# Editing a nanobody against a Pedobacter DUF551 domain-containing protein

Target, a DUF551 domain-containing protein from Pedobacter: MEIKLDQNSLPADQQHIRFQIVVQELYGIWHEGVYIADEDIFKVNNEVWYDLWSEIVRWEPVNQEIGPH

Starting nanobody, numbered sequentially along the chain: QVQLQESGGGLVQAGGSLRLSCAASGSISNFKAMGWYRQAPGKEREFVAGIKITGRTYYADSVKGRFTISRDNAKNTVYLQMNSLKPEDTAVYYCAVFLKRISSSDFYNPGAVDYWGQGTQVTVSS

Modelled complex:
């Protein structure tokens, strides 16, 4: 279930998440990354990260892959 | 467009306690972080404690376990509870606010501060 970002609805530090950014919201695009609490960012990799307060719209936890049947 | 008003400073005996307050007023709210800094005579202004709007706190090593920072986001007010005060804590204490996202290391860069208070004197006698 997606969670609108605000100061009371943050992931845990270092939590793996999927998220949407402001400039792509109308396209329904999701990114995967990690919440870095000390930096106030969602980080995709060392070169790609987004400002928590100005660039992030919503997020959800990443579910672990279910093994094969 | 932010005014910061510190209060709570004064003279106290070593081992005593003080509580500093800083109220922010003006046209801007929702500061992403607030903090306390101090400057003793002949020394540079140094970081004491910081708190992000998320509630995450940061302390200089010299005050860990003795000082506690807190904030009331609804009142745009930050507090510093200072316990077990020592003569080396004697300084002018400054409130600081950050309008934008900062890393935790940016607390140690006074140049990253957006607005400063005017300061309140804390004097700890031996």
């Amino acid at each position: 279930m997606e969670i609108k970002l605000d100061q009371n609805s943050l992931p845990a530090d270092q939590q793996h998440i999927r998220f949407q950014i402001v400039v792509q919201e109308l396209y329904g695009i999701w990114h995967e990354g990690v919440y870095i609490a000390d930096e106030d960012i969602f980080k995709v990799n060392n070169e790609v990260w987004y400002d928590l307060w100005s660039e992030i719209v919503r997020w959800e936890p990443v579910n672990q892959e279910i093994g094969p049947h | 467009q932010v005014q910061l008003q510190e209060s709570g400073g004064g003279l106290v005996q070593a081992g005593g306690s003080l509580r500093l307050s800083c109220a922010a007023s003006g046209s801007i709210s929702n500061f992403k972080a607030m903090g306390w800094y101090r400057q003793a005579p002949g020394k540079e202004r140094e970081f004491v404690a910081g708190i992000k709007i998320t509630g995450r706190t940061y302390y200089a090593d010299s005050v860990k376990g003795r000082f506690t920072i807190s904030r009331d986001n609804a009142k745009n007010t930050v507090y510093l509870q200072m316990n077990s005060l020592k003569p080396e804590d004697t300084a002018v204490y400054y409130c600081a606010v950050f309008l934008k996202r900062i890393s935790s290391s940016d607390f140690y860069n006074p140049g990253a501060v957006d607005y400063w208070g005017q300061g309140t004197q804390v004097t700890v006698s031996s």

All structures and binding effects here are predictions from computer-built interfaces, not measurements.

## Design 1: p.Arg56Trp

The binder is modified through p.Arg56Trp, and its predicted affinity falls sharply. In the parent sequence, CDR2 residue Arg56 forms salt bridges with the target's Asp13 and Asp38 and rests against its Ala37. The variant has no reliable binding pose, probably because a bulky, neutral indole cannot replace that charge pairing.

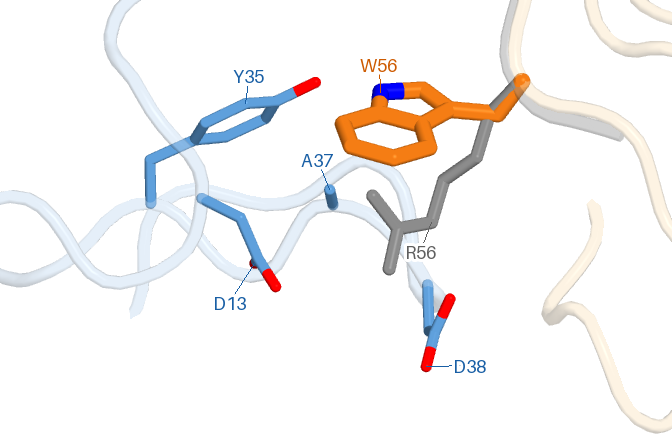
The p.Arg56Trp variant is overlaid on the parent pose near Asp13, Ala37 and Asp38, with the old side chain gray, the new one orange and target residues blue. These views use one predicted model apiece and draw its polar contacts as dashes; some don't hold up in repeat predictions, and the text doesn't count them.

## Design 2: p.Ile53Thr and p.Arg101Phe

As a result of p.Ile53Thr and p.Arg101Phe, much predicted affinity is lost. Ile53 in CDR2 normally lies against target Gln7 and Trp53. Arg101 in CDR3 hydrogen-bonds to the target's Glu39 backbone, pairs with Asp51, and contacts Glu39, Asp40, Ile41 and Trp49. Phenylalanine lacks arginine's charge and threonine offers less nonpolar surface, so either could explain why no convincing complex emerges.

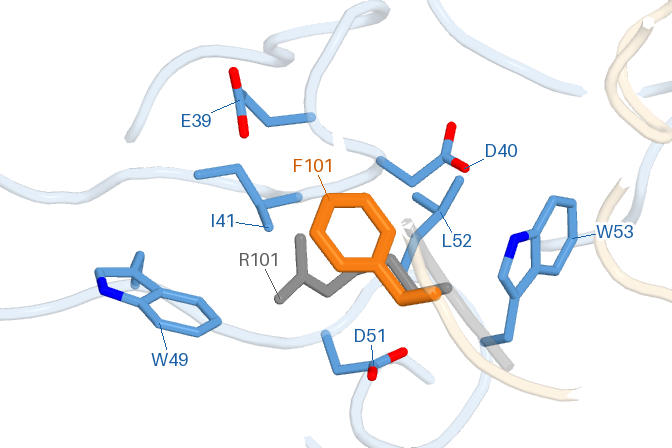
The p.Arg101Phe edit is overlaid on the parent pose near target Glu39, Trp49 and Asp51.

## Design 3: p.Arg101Asn and p.Ser103Asn

The variant with p.Arg101Asn and p.Ser103Asn seems, by prediction, to bind far less strongly than the parent sequence, and its placement is uncertain. Ser103 in CDR3 only grazes target Asp38 and Glu39, which makes Arg101 the likelier loss. Asparagine is polar, but it is short and cannot form a salt bridge with target Asp51.

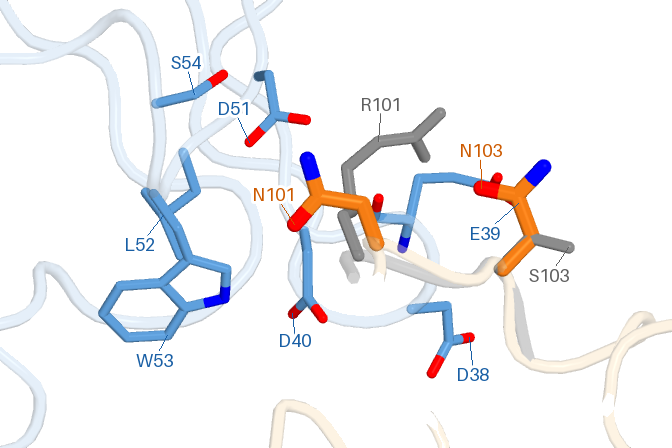
The p.Arg101Asn and p.Ser103Asn edits are overlaid on the parent pose near target Asp38, Glu39 and Asp51.

## Design 4: p.Arg101Tyr and p.Ser103Glu

In simulations of the complex, the variant with p.Arg101Tyr and p.Ser103Glu is predicted to bind much less favorably than the parent sequence, with no dependable pose. Tyrosine removes the positive charge at 101, while glutamate adds a negative one beside target Asp38 and Glu39. Both plausibly suit this acidic surface poorly.

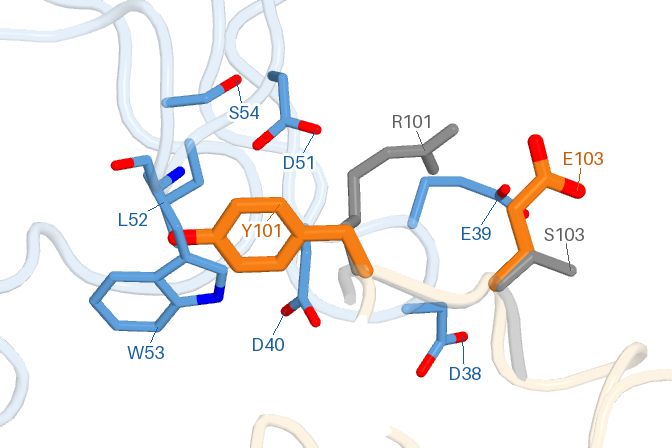
The p.Arg101Tyr and p.Ser103Glu edits are overlaid on the parent pose near target Asp38, Glu39 and Asp51.

## Design 5: p.Lys52Met, p.Ser103Asp and p.Ser104Gly

With p.Lys52Met, p.Ser103Asp and p.Ser104Gly, predicted affinity drops steeply and no clear pose remains. Lys52 in CDR2 had paired with target Asp40 and hydrogen-bonded to the Ala37 and Asp38 backbone, which methionine cannot mimic. Ser104 in CDR3 had made a backbone-to-backbone hydrogen bond with Asp38. Glycine could keep that bond but may loosen the loop, while the new aspartate risks repulsion.

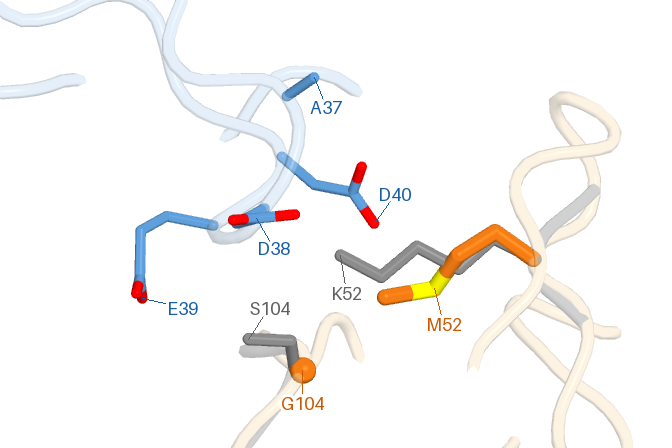
The p.Lys52Met and p.Ser104Gly edits are overlaid on the parent pose near target Ala37, Asp38 and Asp40.

## Design 6: p.Arg101Leu and p.Ile102Leu

The edits p.Arg101Leu and p.Ile102Leu cost a great deal of predicted affinity and leave the binder's position unresolved. Ile102 in CDR3 only brushes target Asp38, Glu39 and Asp40. Leucine at 101 gives up arginine's charge and hydrogen bonding, which looks more serious, although the subtler neighboring edit cannot be cleared.

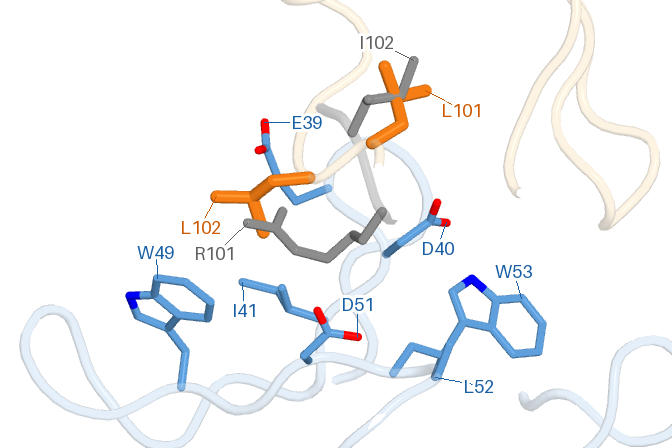
The p.Arg101Leu and p.Ile102Leu edits are overlaid on the parent pose near target Asp40, Trp49 and Asp51.

## Design 7: p.Tyr58Leu and p.Ser103Tyr

The variant with p.Tyr58Leu and p.Ser103Tyr is predicted to bind far more weakly than the parent sequence. Tyr58 in CDR2 had hydrogen-bonded to target Asp38, something a leucine side chain cannot do. A large ring at 103 may also crowd the same target loop. Without a trustworthy pose, these explanations remain open.

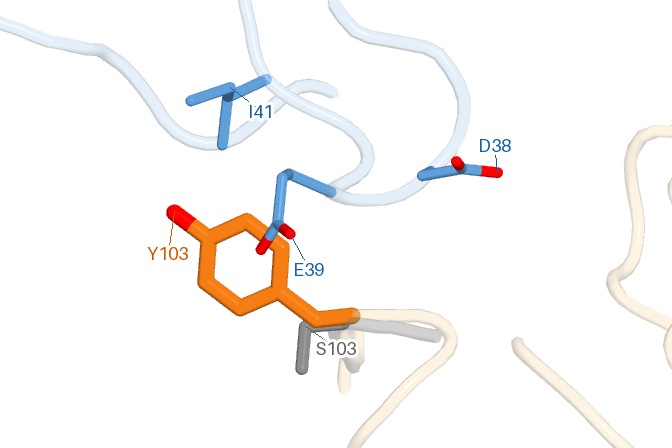
The p.Ser103Tyr edit is overlaid on the parent pose near target Asp38, Glu39 and Ile41.

## Design 8: p.Lys32Asn, p.Thr54Asp and p.Arg56Gln

In simulations, the variant with p.Lys32Asn, p.Thr54Asp and p.Arg56Gln shows far less favorable computed binding and finds no credible pose. In the parent sequence, Lys32 in CDR1 leans on target Trp53, and Thr54 in CDR2 touches target Leu10 and Trp53. The edits put a carboxylate against that hydrophobic patch and remove positive charges, including the partner of Asp13 and Asp38. Any of these could matter.

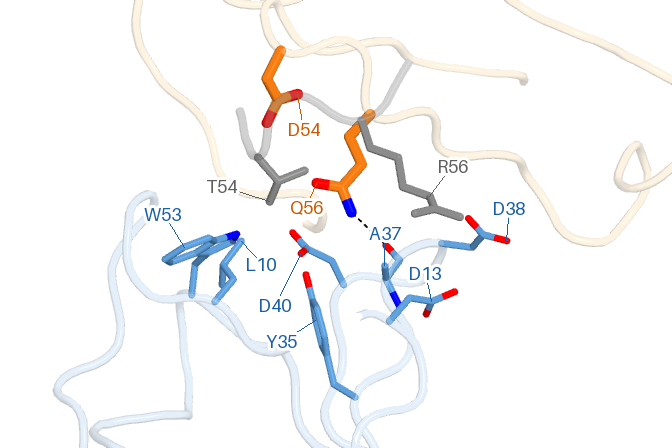
The p.Arg56Gln and p.Thr54Asp edits are shown with target Leu10, Asp13, Asp38 and Trp53.

## Design 9: p.Lys32Arg and p.Lys52Arg

The binder is modified through p.Lys32Arg and p.Lys52Arg, and its predicted affinity rises. Arg32 keeps the contact with target Trp53 and adds salt bridges to Asp40 and Asp51, plausibly through its longer reach and broad guanidinium group. Arg52 lies against target Asp38 and retains the hydrogen bond to its backbone, but gives up Ala37 and Asp40.

Elsewhere, binder Arg101 switches its salt bridge from Asp51 to Glu39. Binder Ile53 leaves target Gln7, which now hydrogen-bonds to framework Asn73. Neither edit can take sole credit, and both enter the parent sequence.

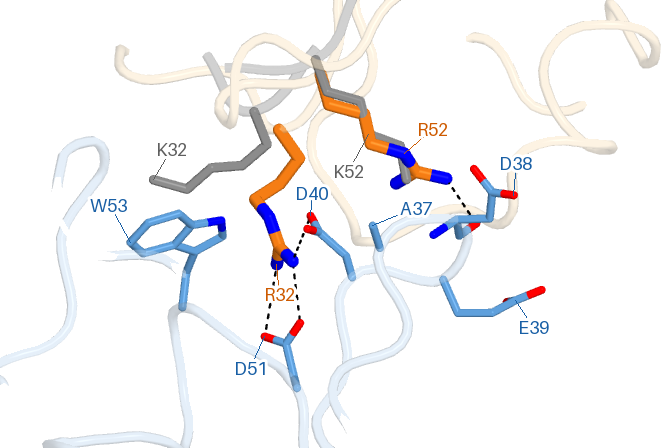
The p.Lys52Arg and p.Lys32Arg edits are shown with target Asp38, Asp40, Asp51 and Trp53.

## Design 10: p.Ile53Phe, p.Arg101Asp and p.Ile102Thr

As a result of p.Ile53Phe, p.Arg101Asp and p.Ile102Thr, predicted affinity is largely lost, along with any clear pose. Aspartate reverses the charge that paired with target Glu39, so repulsion is a reasonable suspect. The larger ring at 53, facing target Trp53, and the smaller, polar residue at 102 could also contribute.

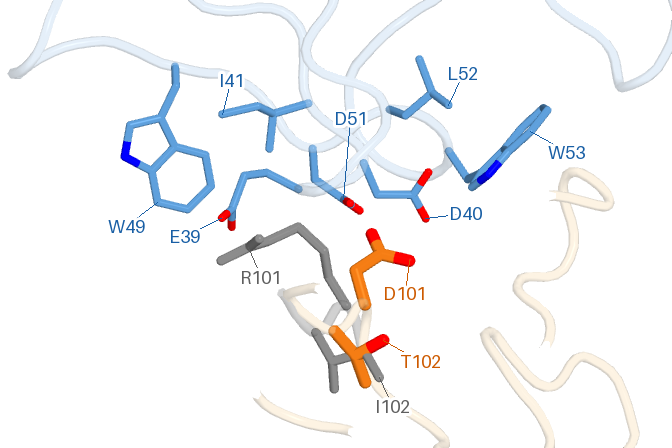
The p.Arg101Asp and p.Ile102Thr edits are overlaid on the parent pose near target Glu39, Asp40 and Asp51.

## Design 11: p.Ile102Tyr

The p.Ile102Tyr variant appears, in the models, to bind much less strongly than the parent sequence and cannot be placed reliably. Ile102 makes only glancing contact with target Asp38 and Glu39, so lost contacts do not explain this. Replacing a branched side chain with a ring may disturb the loop that presents Arg101.

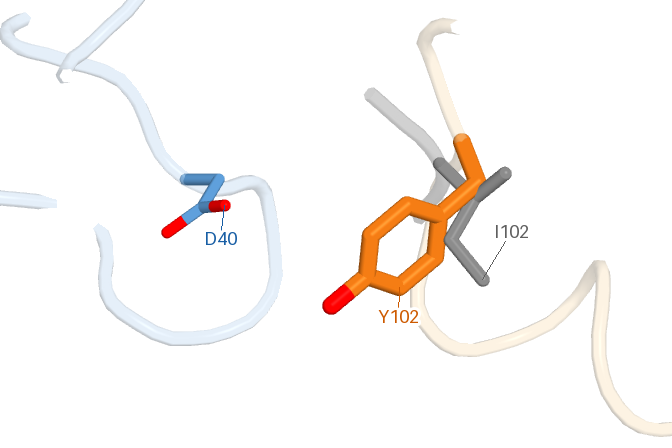
The p.Ile102Tyr edit is overlaid on the parent pose near target Asp40.

## Design 12: p.Gly55Asn

In simulations of the complex, the p.Gly55Asn variant is predicted to bind more favorably than the parent sequence, and the edit is kept. Neither residue at this CDR2 position makes lasting target contact. However, binder Arg52 now rests against target Asp40, and framework Arg71 replaces Asn73 as the hydrogen-bond partner of target Gln7. Asparagine tolerates many of glycine's turn conformations while being less flexible, so it may steady the loop.

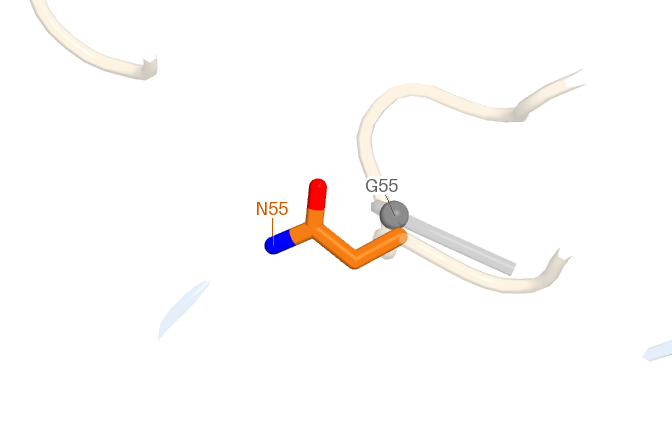
The p.Gly55Asn edit is shown, with no target residue close enough to draw.

## Design 13: p.Ile53Arg, p.Ser103Arg and p.Ser105Gly

With p.Ile53Arg, p.Ser103Arg and p.Ser105Gly, predicted affinity falls a long way and the pose becomes uncertain. Ile53 had rested on target Trp53, Ser103 had skimmed Asp38 and Glu39, and Ser105 in CDR3 had no consistent contact. Extra positive charge evidently does not guarantee a predicted gain on this acidic surface, and the old contacts do not identify the cause.

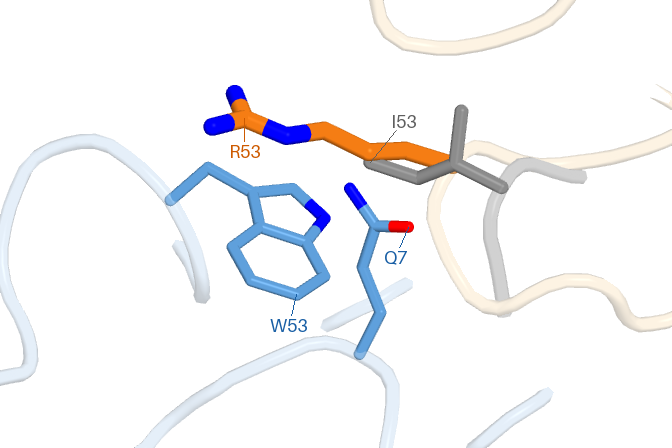
The p.Ile53Arg edit is shown with target Gln7 and Trp53.

## Design 14: p.Met34Val, p.Ile53Arg and p.Phe107Trp

As a result of p.Met34Val, p.Ile53Arg and p.Phe107Trp, predicted affinity is gained, and all three join the parent sequence. Arg53 lies against target Trp53 as isoleucine did, and arginine can interact well with aromatic rings. Positions 34 in CDR1 and 107 in CDR3 make no sustained target contact before or after, so the contacts do not explain the gain. Since Arg53 is tolerated here, suspicion in design 13 shifts toward its CDR3 edits.

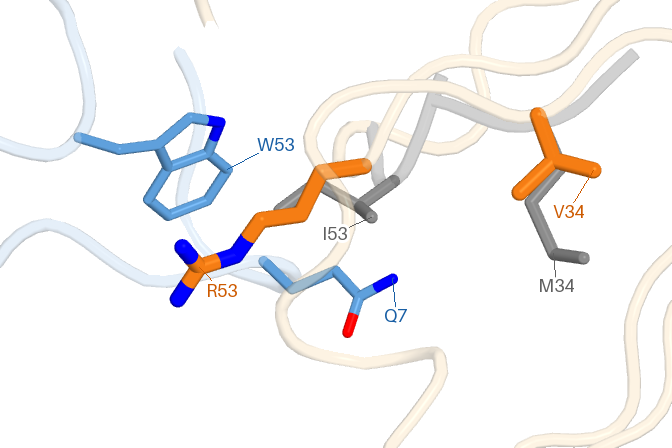
The p.Ile53Arg and p.Met34Val edits are shown with target Gln7 and Trp53.

## Design 15: p.Tyr58Asn

It seems from the prediction that the p.Tyr58Asn variant binds about as strongly as the parent sequence, which stays unchanged. Asparagine keeps the hydrogen bond to target Asp38 but loses the packing that tyrosine has by now gained there. The ring therefore looks dispensable, at least when a polar group remains.

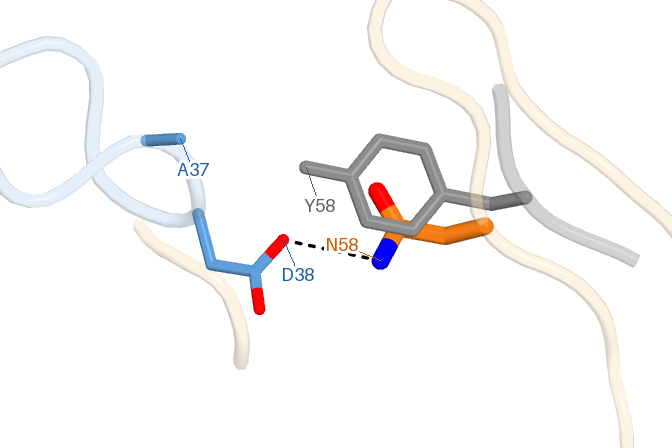
The p.Tyr58Asn edit is shown with target Ala37 and Asp38.

## Design 16: p.Arg32Glu, p.Arg53Tyr and p.Thr54Met

In simulations, the variant with p.Arg32Glu, p.Arg53Tyr and p.Thr54Met is predicted to bind much less favorably than the parent sequence, with no settled pose. Glutamate puts a negative charge where Arg32 paired with target Asp40 and Asp51, likely causing repulsion. Tyrosine and methionine also reshape the surface that meets target Trp53 and Leu10, so blame cannot be assigned.

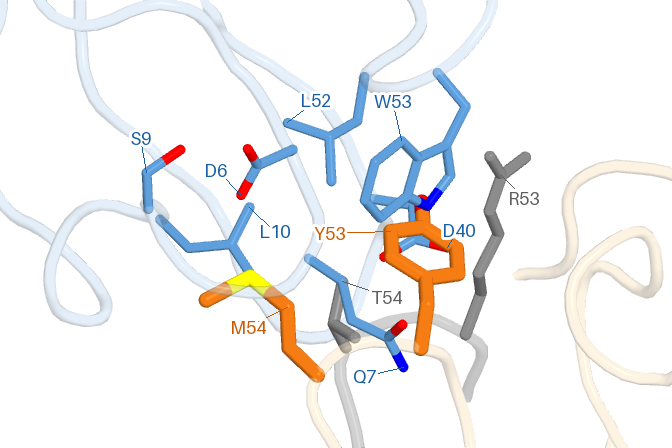
The p.Thr54Met and p.Arg53Tyr edits are overlaid on the parent pose near target Gln7, Leu10 and Trp53.

## Design 17: p.Pro110Val

The binder is altered through p.Pro110Val, and its predicted affinity falls markedly, leaving no convincing complex. Pro110 in CDR3 has no persistent target contact, so the effect is presumably indirect. Proline restricts the backbone and may help hold this long loop in shape.

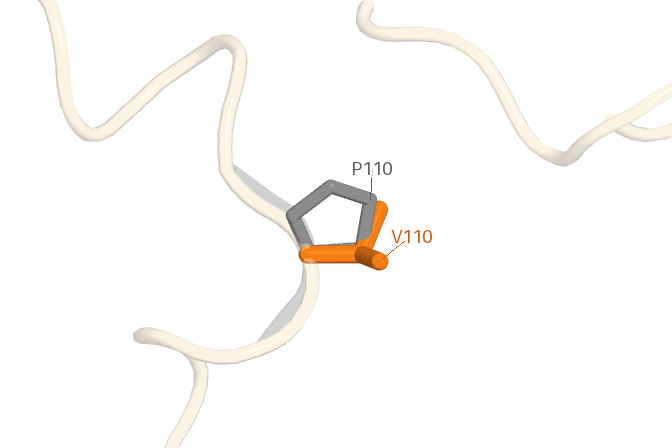
The p.Pro110Val edit is overlaid on the parent pose, with no target residue close enough to draw.

## Design 18: p.Ser104Thr

As a result of p.Ser104Thr, much predicted affinity is lost and no reliable pose is found. In the current parent sequence, Ser104 only lightly touches target Asp38 and Glu39. Threonine keeps the hydroxyl, so its extra methyl group may crowd the site or shift the backbone, though the contacts cannot confirm this.

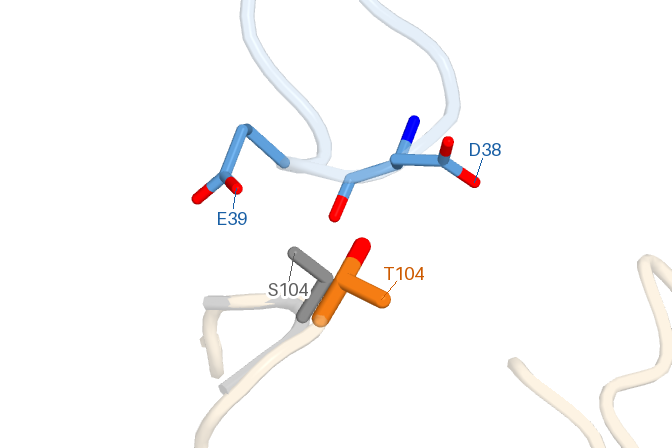
The p.Ser104Thr edit is overlaid on the parent pose near target Asp38 and Glu39.

## The resulting nanobody

Design 14 is the best overall, carrying p.Lys32Arg, p.Met34Val, p.Lys52Arg, p.Ile53Arg, p.Gly55Asn and p.Phe107Trp. It is predicted to bind far better than the starting nanobody, with moderate confidence in the modelled interface.

Final sequence: QVQLQESGGGLVQAGGSLRLSCAASGSISNFRAVGWYRQAPGKEREFVAGIRRTNRTYYADSVKGRFTISRDNAKNTVYLQMNSLKPEDTAVYYCAVFLKRISSSDWYNPGAVDYWGQGTQVTVSS

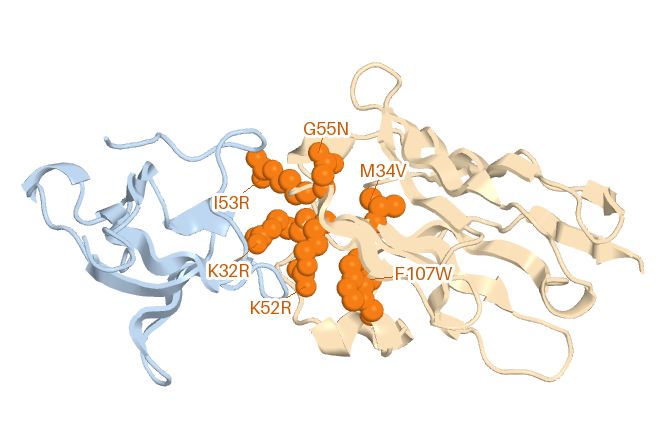
The whole final complex is shown with the target pale blue, the binder pale orange and side chains that differ from the start as orange spheres.

## What this target wants from a binder

The predictions favor long, positively charged side chains facing the target's acidic residues. Binder Arg32 pairs with Asp40 and Asp51, Arg52 with Asp40, and Arg56 with Asp13 and Asp38. Arg101 pairs with Glu39 while resting on Asp40, Ile41 and Trp49. Of these arginines, only Arg56 is tested by a lone edit, but every design replacing Arg101 fares badly too.

Around the target's hydrophobic patch, the favored arrangement has binder Arg32, Arg53 and Thr54 against Trp53, with Thr54 also meeting Leu10. At binder position 58, a hydrogen-bond partner for Asp38 appears sufficient, whether tyrosine or asparagine. Asparagine is preferred to glycine at 55, probably for loop shape.

The predictions argue against neutralizing those salt bridges or adding acidic side chains at the interface. They also favor keeping binder Ile102, Ser104 and Pro110, where single edits are costly despite little or no target contact, and tentatively Ser103, which is only ever changed alongside other residues.